The target is a DUF3574 domain-containing protein.

Target sequence: MGNAMQQTQPWFGLSRPDGPSISTQQWRHFVDQVITPVFPNGLSIVEAKGQWLGNNGERLSENSRGLLLIYPASKEKSQAIDLIRTRYRQLFAQEAVMRIDRPVCVAF

Starting nanobody, numbered sequentially along the chain: QVQLQESGGGLVQAGGSLRLSCAASGNINSNYELGWYRQAPGKEREFVAGIGDSVTLYADSVKGRFTISRDNAKNTVYLQMNSLKPEDTAVYYCAAASPESPDDYWGQGTQVTVSS

This is the structural model for those sequences.
């Protein structure tokens, strides 16, 4: 099974209603300046594309980035993740950054 | 409802120090996340440092040189900037956000100029 850990997955949308999508360069800069200092030993980044039907029946989609963050349960790491979510919202005018948490078992 | 005012900017020699202050008017409590951003001419605004209830976060480019702190009794957040470099030249902005709300607040900015 492995050691008990916490997994957190924040999800960052790349669309902006009032401007161009967040570019690969902007995303990489955010990772390097804001995310990596909190998780210097490593992290996984997931690229995804969401799809849904809009209120008028149209198909809508958005590119997004997810982080796979695995760490021993820590109030400090959890608060740091929330600061990252706030920084993304403030830098890129986003309404929200979804956060999913689950306990996991990890073997190294 | 919250107004933020930065102060403490100015001209400083490389290797020197400055302390920025950001005073808030209105109801800021310990649940607000406070932060500093900067923008150099012709560049995108970038994150510098943030502070929540008990946790701080720094951009990699300033870690070890800058320290963010807050005084909740005075509704003020500070940025102590040491070992300043010409690359730190920018307008520095204070920001406040609740993690439970999309309402964000921004100051007008204070200029920091680091001469070589």
């Amino acid at each position: 099974m492995g050691n008990a850990m916490q997994q957190t997955q924040p999800w960052f949308g790349l669309s902006r209603p009032d401007g161009p999508s967040i570019s690969t360069q902007q995303w990489r800069h955010f990772v390097d300046q804001v995310i990596t200092p909190v998780f210097p030993n490593g992290l996984s980044i997931v690229e995804a594309k969401g799809q849904w039907l809009g209120n008028n029946g149209e198909r809508l989609s958005e590119n997004s980035r997810g982080l796979l963050l695995i760490y021993p349960a820590s109030k400090e790491k959890s608060q740091a993740i929330d600061l990252i979510r706030t920084r993304y919202r403030q830098l890129f005018a986003q309404e929200a950054v979804m956060r999913i948490d689950r306990p996991v078992c990890v073997a190294f | 409802q919250v107004q933020l005012q930065e102060s403490g900017g100015g001209l400083v020699q490389a290797g020197g120090s400055l302390r920025l202050s950001c005073a808030a008017s209105g109801n800021i409590n310990s649940n607000y996340e406070l932060g500093w951003y900067r923008q150099a001419p012709g560049k995108e605004r970038e994150f510098v440092a943030g502070i929540g209830d008990s946790v701080t976060l720094y951009a990699d480019s300033v870690k070890g040189r800058f320290t963010i702190s807050r005084d909740n009794a005075k509704n003020t957040v500070y940025l102590q900037m040491n070992s300043l470099k010409p690359e730190d030249t920018a307008v520095y902005y204070c920001a406040a956000a609740s993690p439970e709300s999309p309402d964000d607040y921004w100051g007008q900015g204070t200029q920091v100029t680091v001469s070589s």

All structures and outcomes here are predictions, untested by experiment.

## Design 1: Y58V + D104T

In the binder's CDR2, Y58 grazes target Q33, while D104 in CDR3 forms a salt bridge with target R89 and rests against Q90. The pair is predicted to be neutral, so the start remains the running best. T104 keeps only the Q90 contact, V58 has no steady partner, and binder S54 loses its hydrogen bond to target Q79. New backbone hydrogen bonds from binder S98 and S101 to R89 may compensate.

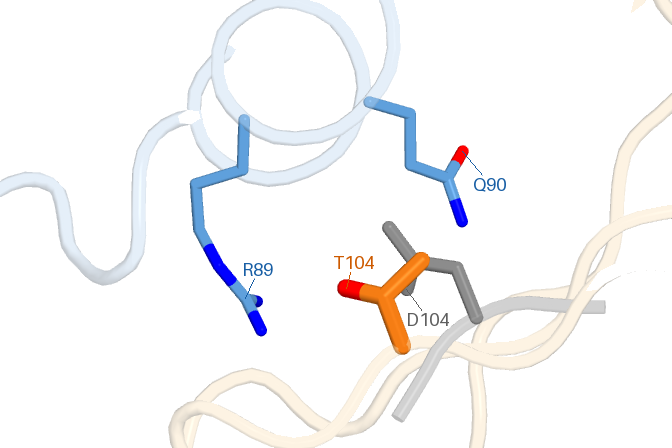
D104T beside target R89 and Q90, with the old side chain gray, the new one orange and target residues blue. In every panel, a dashed line is a polar contact in that particular model; only those that persist from model to model count as bonds in the text.

## Design 2: L57F + A97G

CDR2's L57 lies against target V38 and L83; CDR3's A97 skims target T86, R89 and Q90. The design comes out level in the prediction and is not kept. F57 reaches further, to target V34 and P37, and G97 makes little contact. This hydrophobic patch appears to accommodate a ring, without a net gain here.

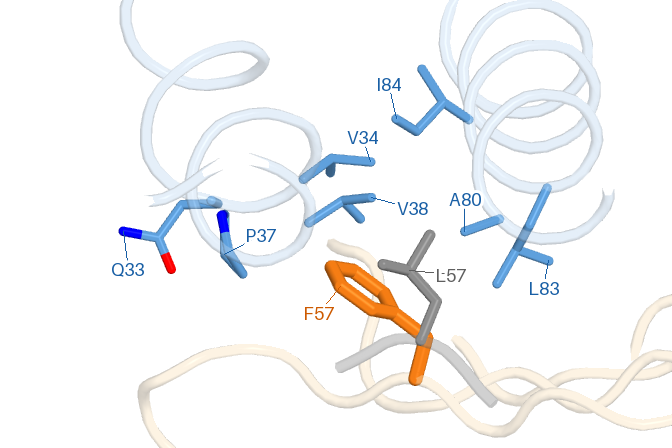
L57F with target V34, P37, V38 and L83.

## Design 3: G35R + A97F

Binder G35, in CDR1, lightly touches target R87, and A97 brushes target T86, R89 and Q90. The substitutions are predicted to diminish binding sharply, leaving no reliable placement. Both add bulk, and R35 would bring a positive charge near R87; either could be responsible.

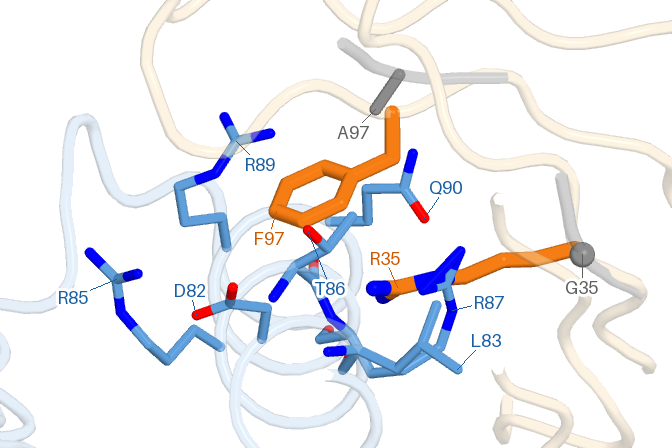
A97F and G35R laid onto the earlier pose, near target T86, R87, R89 and Q90.

## Design 4: E33Q + E100D

CDR1's E33 contacts target L83 and hydrogen-bonds to T86; CDR3's E100 has no stable partner. By the score, little changes, and the start stays. Q33 preserves those contacts and adds target D82, while D100 remains unengaged. An amide of the same length can apparently replace the acid at this stage.

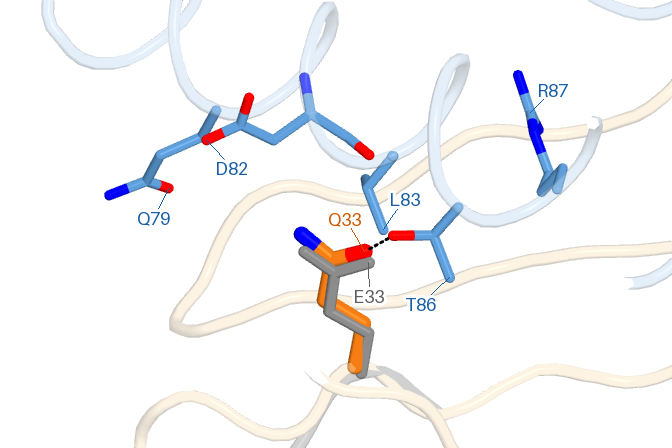
E33Q with target D82, L83 and T86.

## Design 5: V55L + L57V

In CDR2, V55 nestles among target E76, Q79, A80 and L83, and L57 meets target V38 and L83. This design is far inferior by the score, and its docking is uncertain. Leucine may crowd the helix face at binder position 55, while valine may fall short at 57.

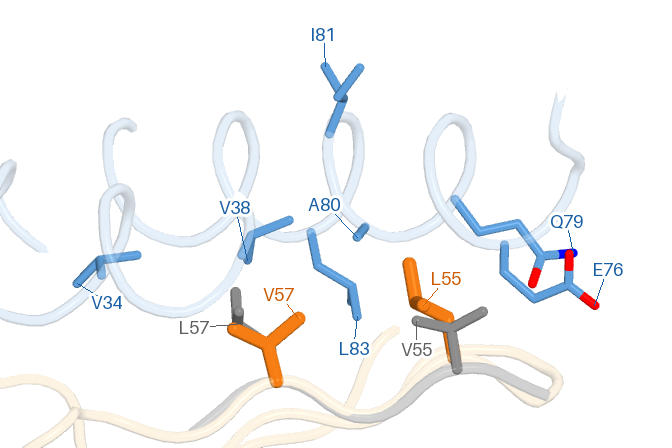
V55L and L57V laid onto the earlier pose, near target V38, E76, Q79, A80 and L83.

## Design 6: V55H + D104T

Binder V55 sits against the target helix from E76 to L83, and binder D104 pairs with target R89. The combination is predicted to be strongly deleterious, with no trustworthy complex. Since D104T was tolerated in design 1, suspicion falls on H55, whose polar ring may be too large for the space by target A80.

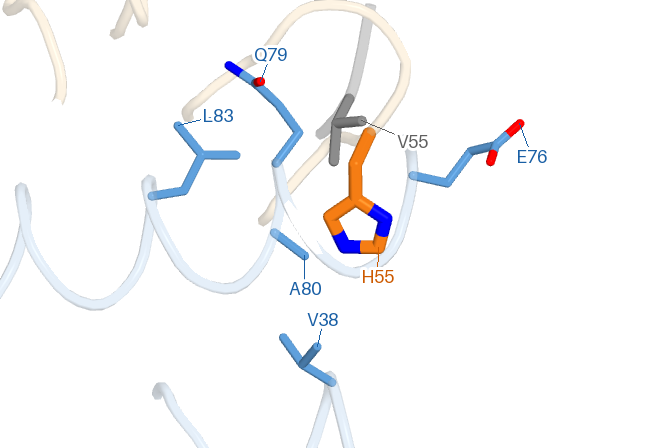
V55H with target E76, Q79, A80 and L83.

## Design 7: A97L + S98L

In CDR3, A97 only brushes target T86, R89 and Q90, and S98 has no lasting contact. The design comes out ahead in the prediction and becomes the running best. L97 leans on Q90, and the backbone of L98 hydrogen-bonds to R89. Binder P99 now meets target R85 and T86 and forms a backbone hydrogen bond with target V97. The leucines may seat the loop better, outweighing losses that include the hydrogen bond from framework Y37 to Q90.

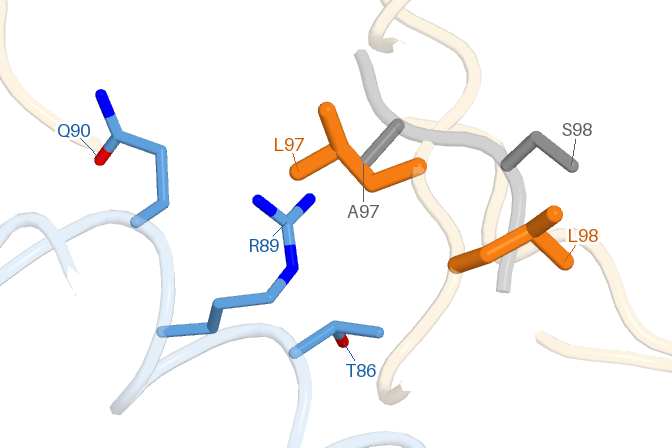
A97L and S98L with target T86, R89 and Q90.

## Design 8: I51V + P99S

CDR2's I51 grazes target L83, while binder P99 holds its new contacts with target R85, T86 and V97. The variant is predicted to bind far more weakly than design 7 and has no dependable pose. Serine would give up proline's rigidity and nonpolar surface, though I51V could also disturb CDR2.

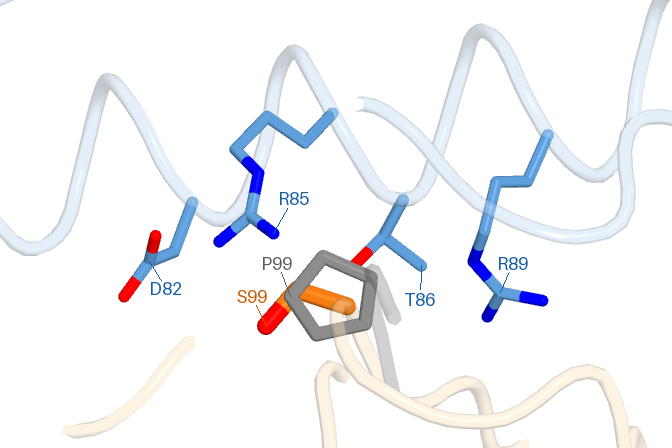
P99S with target D82, R85, T86 and R89.

## Design 9: G52L + D53G

In CDR2, G52 has only a glancing contact with target L83, as does D53 with target Q79. The pair is predicted to boost binding and joins the running best. L52 lies against Q79 and L83, G53 stays marginal, and binder L57 gains target R87. Backbone hydrogen bonds from binder S54 and V55 to Q79 disappear. Leucine plausibly fills a gap over L83, and glycine may help the loop turn.

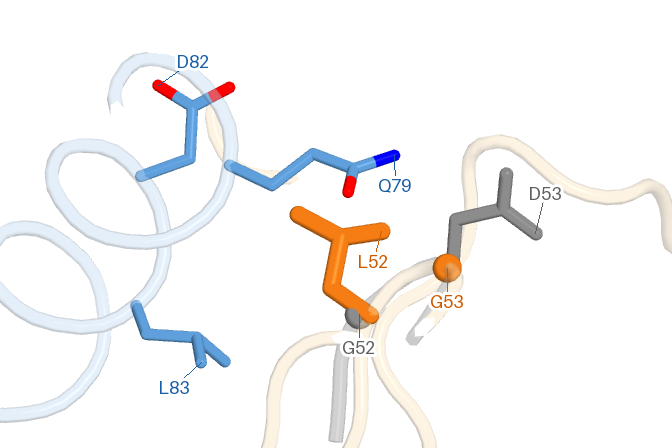
G52L and D53G with target Q79, D82 and L83.

## Design 10: E33N + D104E

Binder E33 touches target L83, hydrogen-bonds to T86 and now forms a salt bridge with R87. Binder D104 pairs with target R89 and hydrogen-bonds to Q90. The design falls far behind design 9 in the prediction, with no convincing placement. N33 is shorter and uncharged, whereas E104 keeps its charge but extends it, so either may miss its partners.

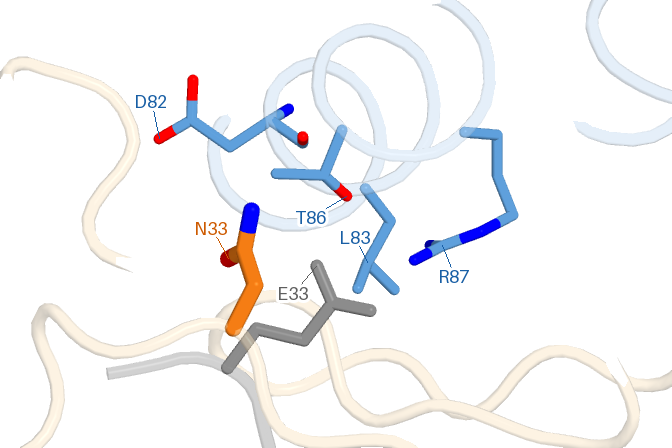
E33N laid onto the earlier pose, near target L83, T86 and R87.

## Design 11: E33Y + P102L

Binder E33 engages target L83, T86 and R87, while CDR3's P102 skims target R89 and E95. A large drop in binding is predicted, and the pose is unresolved. Tyrosine would replace the salt bridge with a bulky ring, and losing the proline may loosen CDR3.

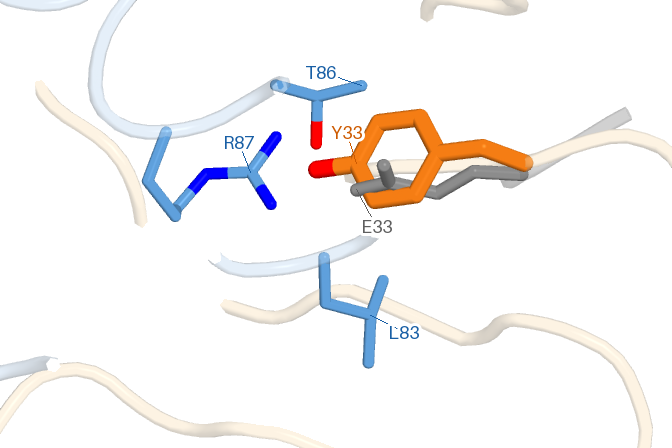
E33Y laid onto the earlier pose, near target L83, T86 and R87.

## Design 12: L57V + L97F

Binder L57 spans target L83 and R87, and binder L97 rests on target T86. The result is inferior by the score, so design 9 stands. V57 retains L83 but loses R87, and F97 contacts target Q90 instead of T86. Valine is probably too short, and the ring may fit less well than leucine.

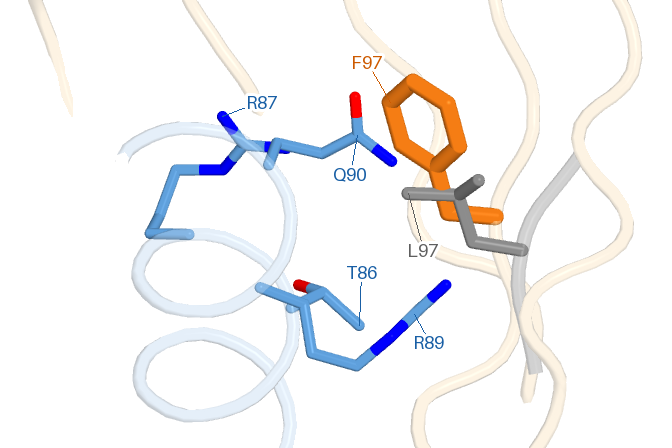
L97F with target T86, R87, R89 and Q90.

## Design 13: L52Y + G53N

Binder L52 covers target Q79 and L83, with neighboring G53 just brushing Q79. These substitutions are predicted to be highly deleterious, and no credible docking emerges. Tyrosine may overfill the space leucine occupies, or asparagine may restrict the turn.

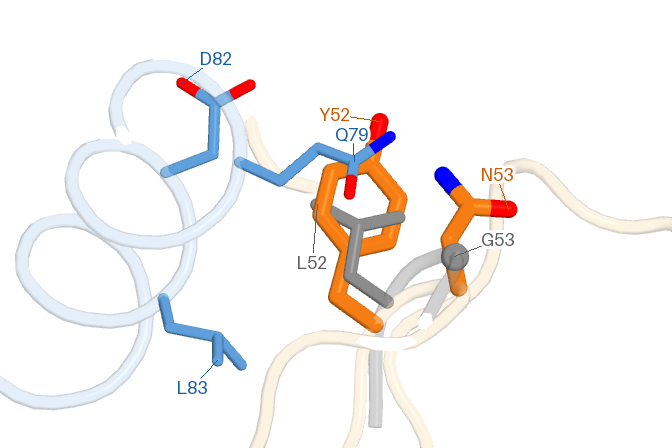
L52Y and G53N with target Q79, D82 and L83.

## Design 14: E100W + D104Q

Binder E100 now forms a salt bridge with target R85 but also lies near the like-charged D82; binder D104 engages target R89 and Q90. The design is predicted to bind much more weakly and cannot be placed reliably. Removing both acids leaves these arginines without their charge partners, a plausible cause alongside tryptophan's bulk.

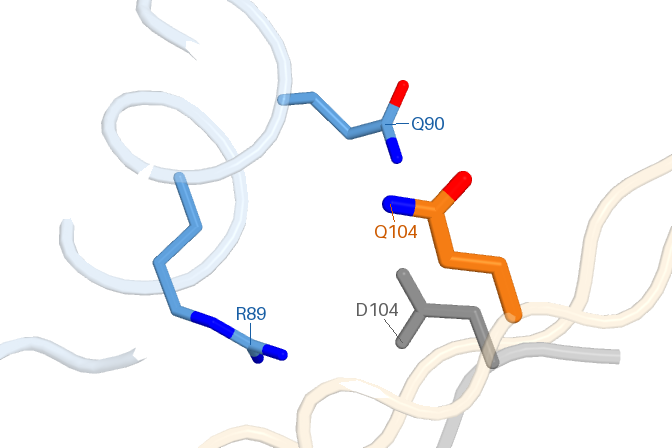
D104Q with target R89 and Q90.

## Design 15: V55A + E100D

Binder V55 contacts target E76, Q79, A80 and L83, and binder E100 sits near both target R85 and D82. The design is superior by the score and replaces design 9 as the running best. A55 touches just Q79 and A80, binder L52 gains D82, and binder S54 recovers its backbone hydrogen bond to Q79. D100 keeps the R85 salt bridge without the close approach to D82's charge. Alanine may let CDR2 settle closer, while aspartate may ease a repulsion that was not evident in design 4.

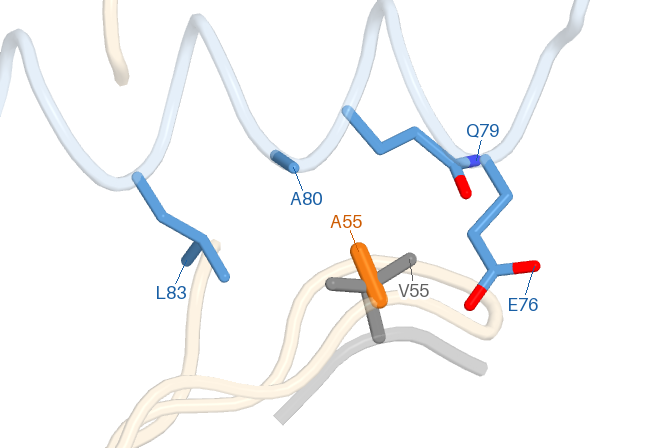
V55A with target E76, Q79, A80 and L83.

## Design 16: L52P + L98K

Binder L52 rests on target Q79, D82 and L83, and binder L98 hydrogen-bonds to target R89 through its backbone. In the prediction, this design comes out far behind design 15. K98 keeps that bond, but P52 loses D82. Binder E33 gives up its salt bridge with target R87 and approaches the negative D82, while framework Y37 loses its hydrogen bond to R87. Proline may reshape CDR2, and lysine may be unwelcome near R89.

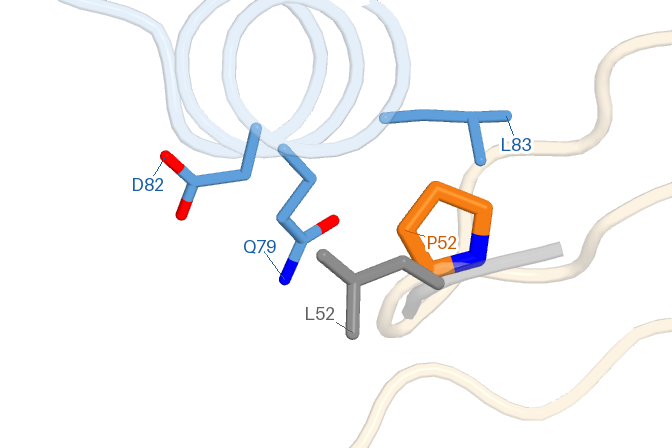
L52P with target Q79, D82 and L83.

## Design 17: G53H + L97D

Binder G53 grazes target Q79, and binder L97 lies across target T86 and Q90. The pair is predicted to diminish binding severely, with no dependable complex. Aspartate would put a charge where leucine supplied nonpolar contact, and histidine may strain the CDR2 turn.

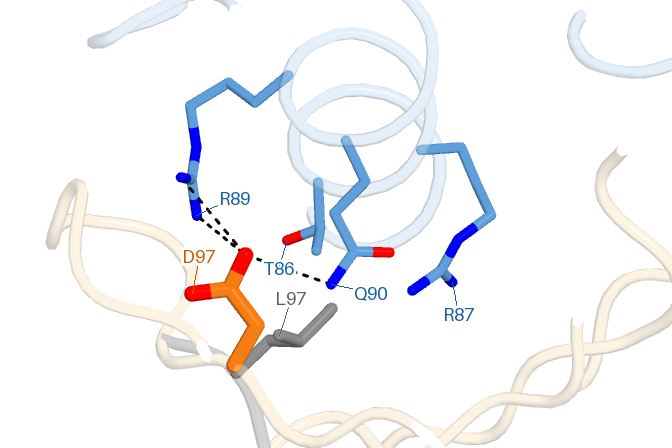
L97D with target T86, R87, R89 and Q90.

## What the predictions favor

The overall best is design 15, carrying G52L + D53G + V55A + A97L + S98L + E100D. It is far superior to the start by the score, with a moderately confident predicted interface.

Final sequence: QVQLQESGGGLVQAGGSLRLSCAASGNINSNYELGWYRQAPGKEREFVAGILGSATLYADSVKGRFTISRDNAKNTVYLQMNSLKPEDTAVYYCAALLPDSPDDYWGQGTQVTVSS

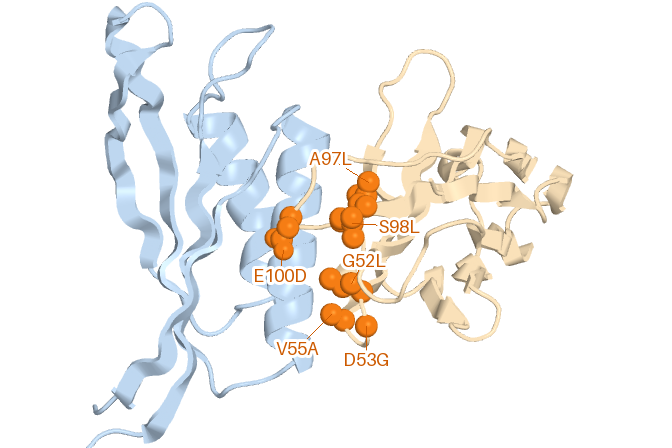
The final complex, with the target pale blue, the binder pale orange and side chains that differ from the start as orange spheres.

The predictions favor a binder that follows the target helix from Q79 to Q90. Because substitutions came in pairs, preferences at single positions remain inferences.

Around target Q79, A80 and L83, they favor leucine at binder 52 and 57, with small residues at 53 and 55. In CDR3, L97 and P99 supply nonpolar contact with target T86, and the backbones of L98 and S101 hydrogen-bond to target R89. Framework Y37, F47 and W106 add aromatic contacts around target R87 and Q90.

The target's arginines are met by binder acids: E33 for R87, D100 for R85 and D104 for R89, although the starting design tolerated neutral replacements at 33 and 104.

The predictions argue against side chains larger than valine at binder 55, valine at 57, tyrosine or proline at 52, and phenylalanine or aspartate at 97. They also caution against replacing G53 or P99, adding positive charge near the target's arginines, or placing an acid close to target D82.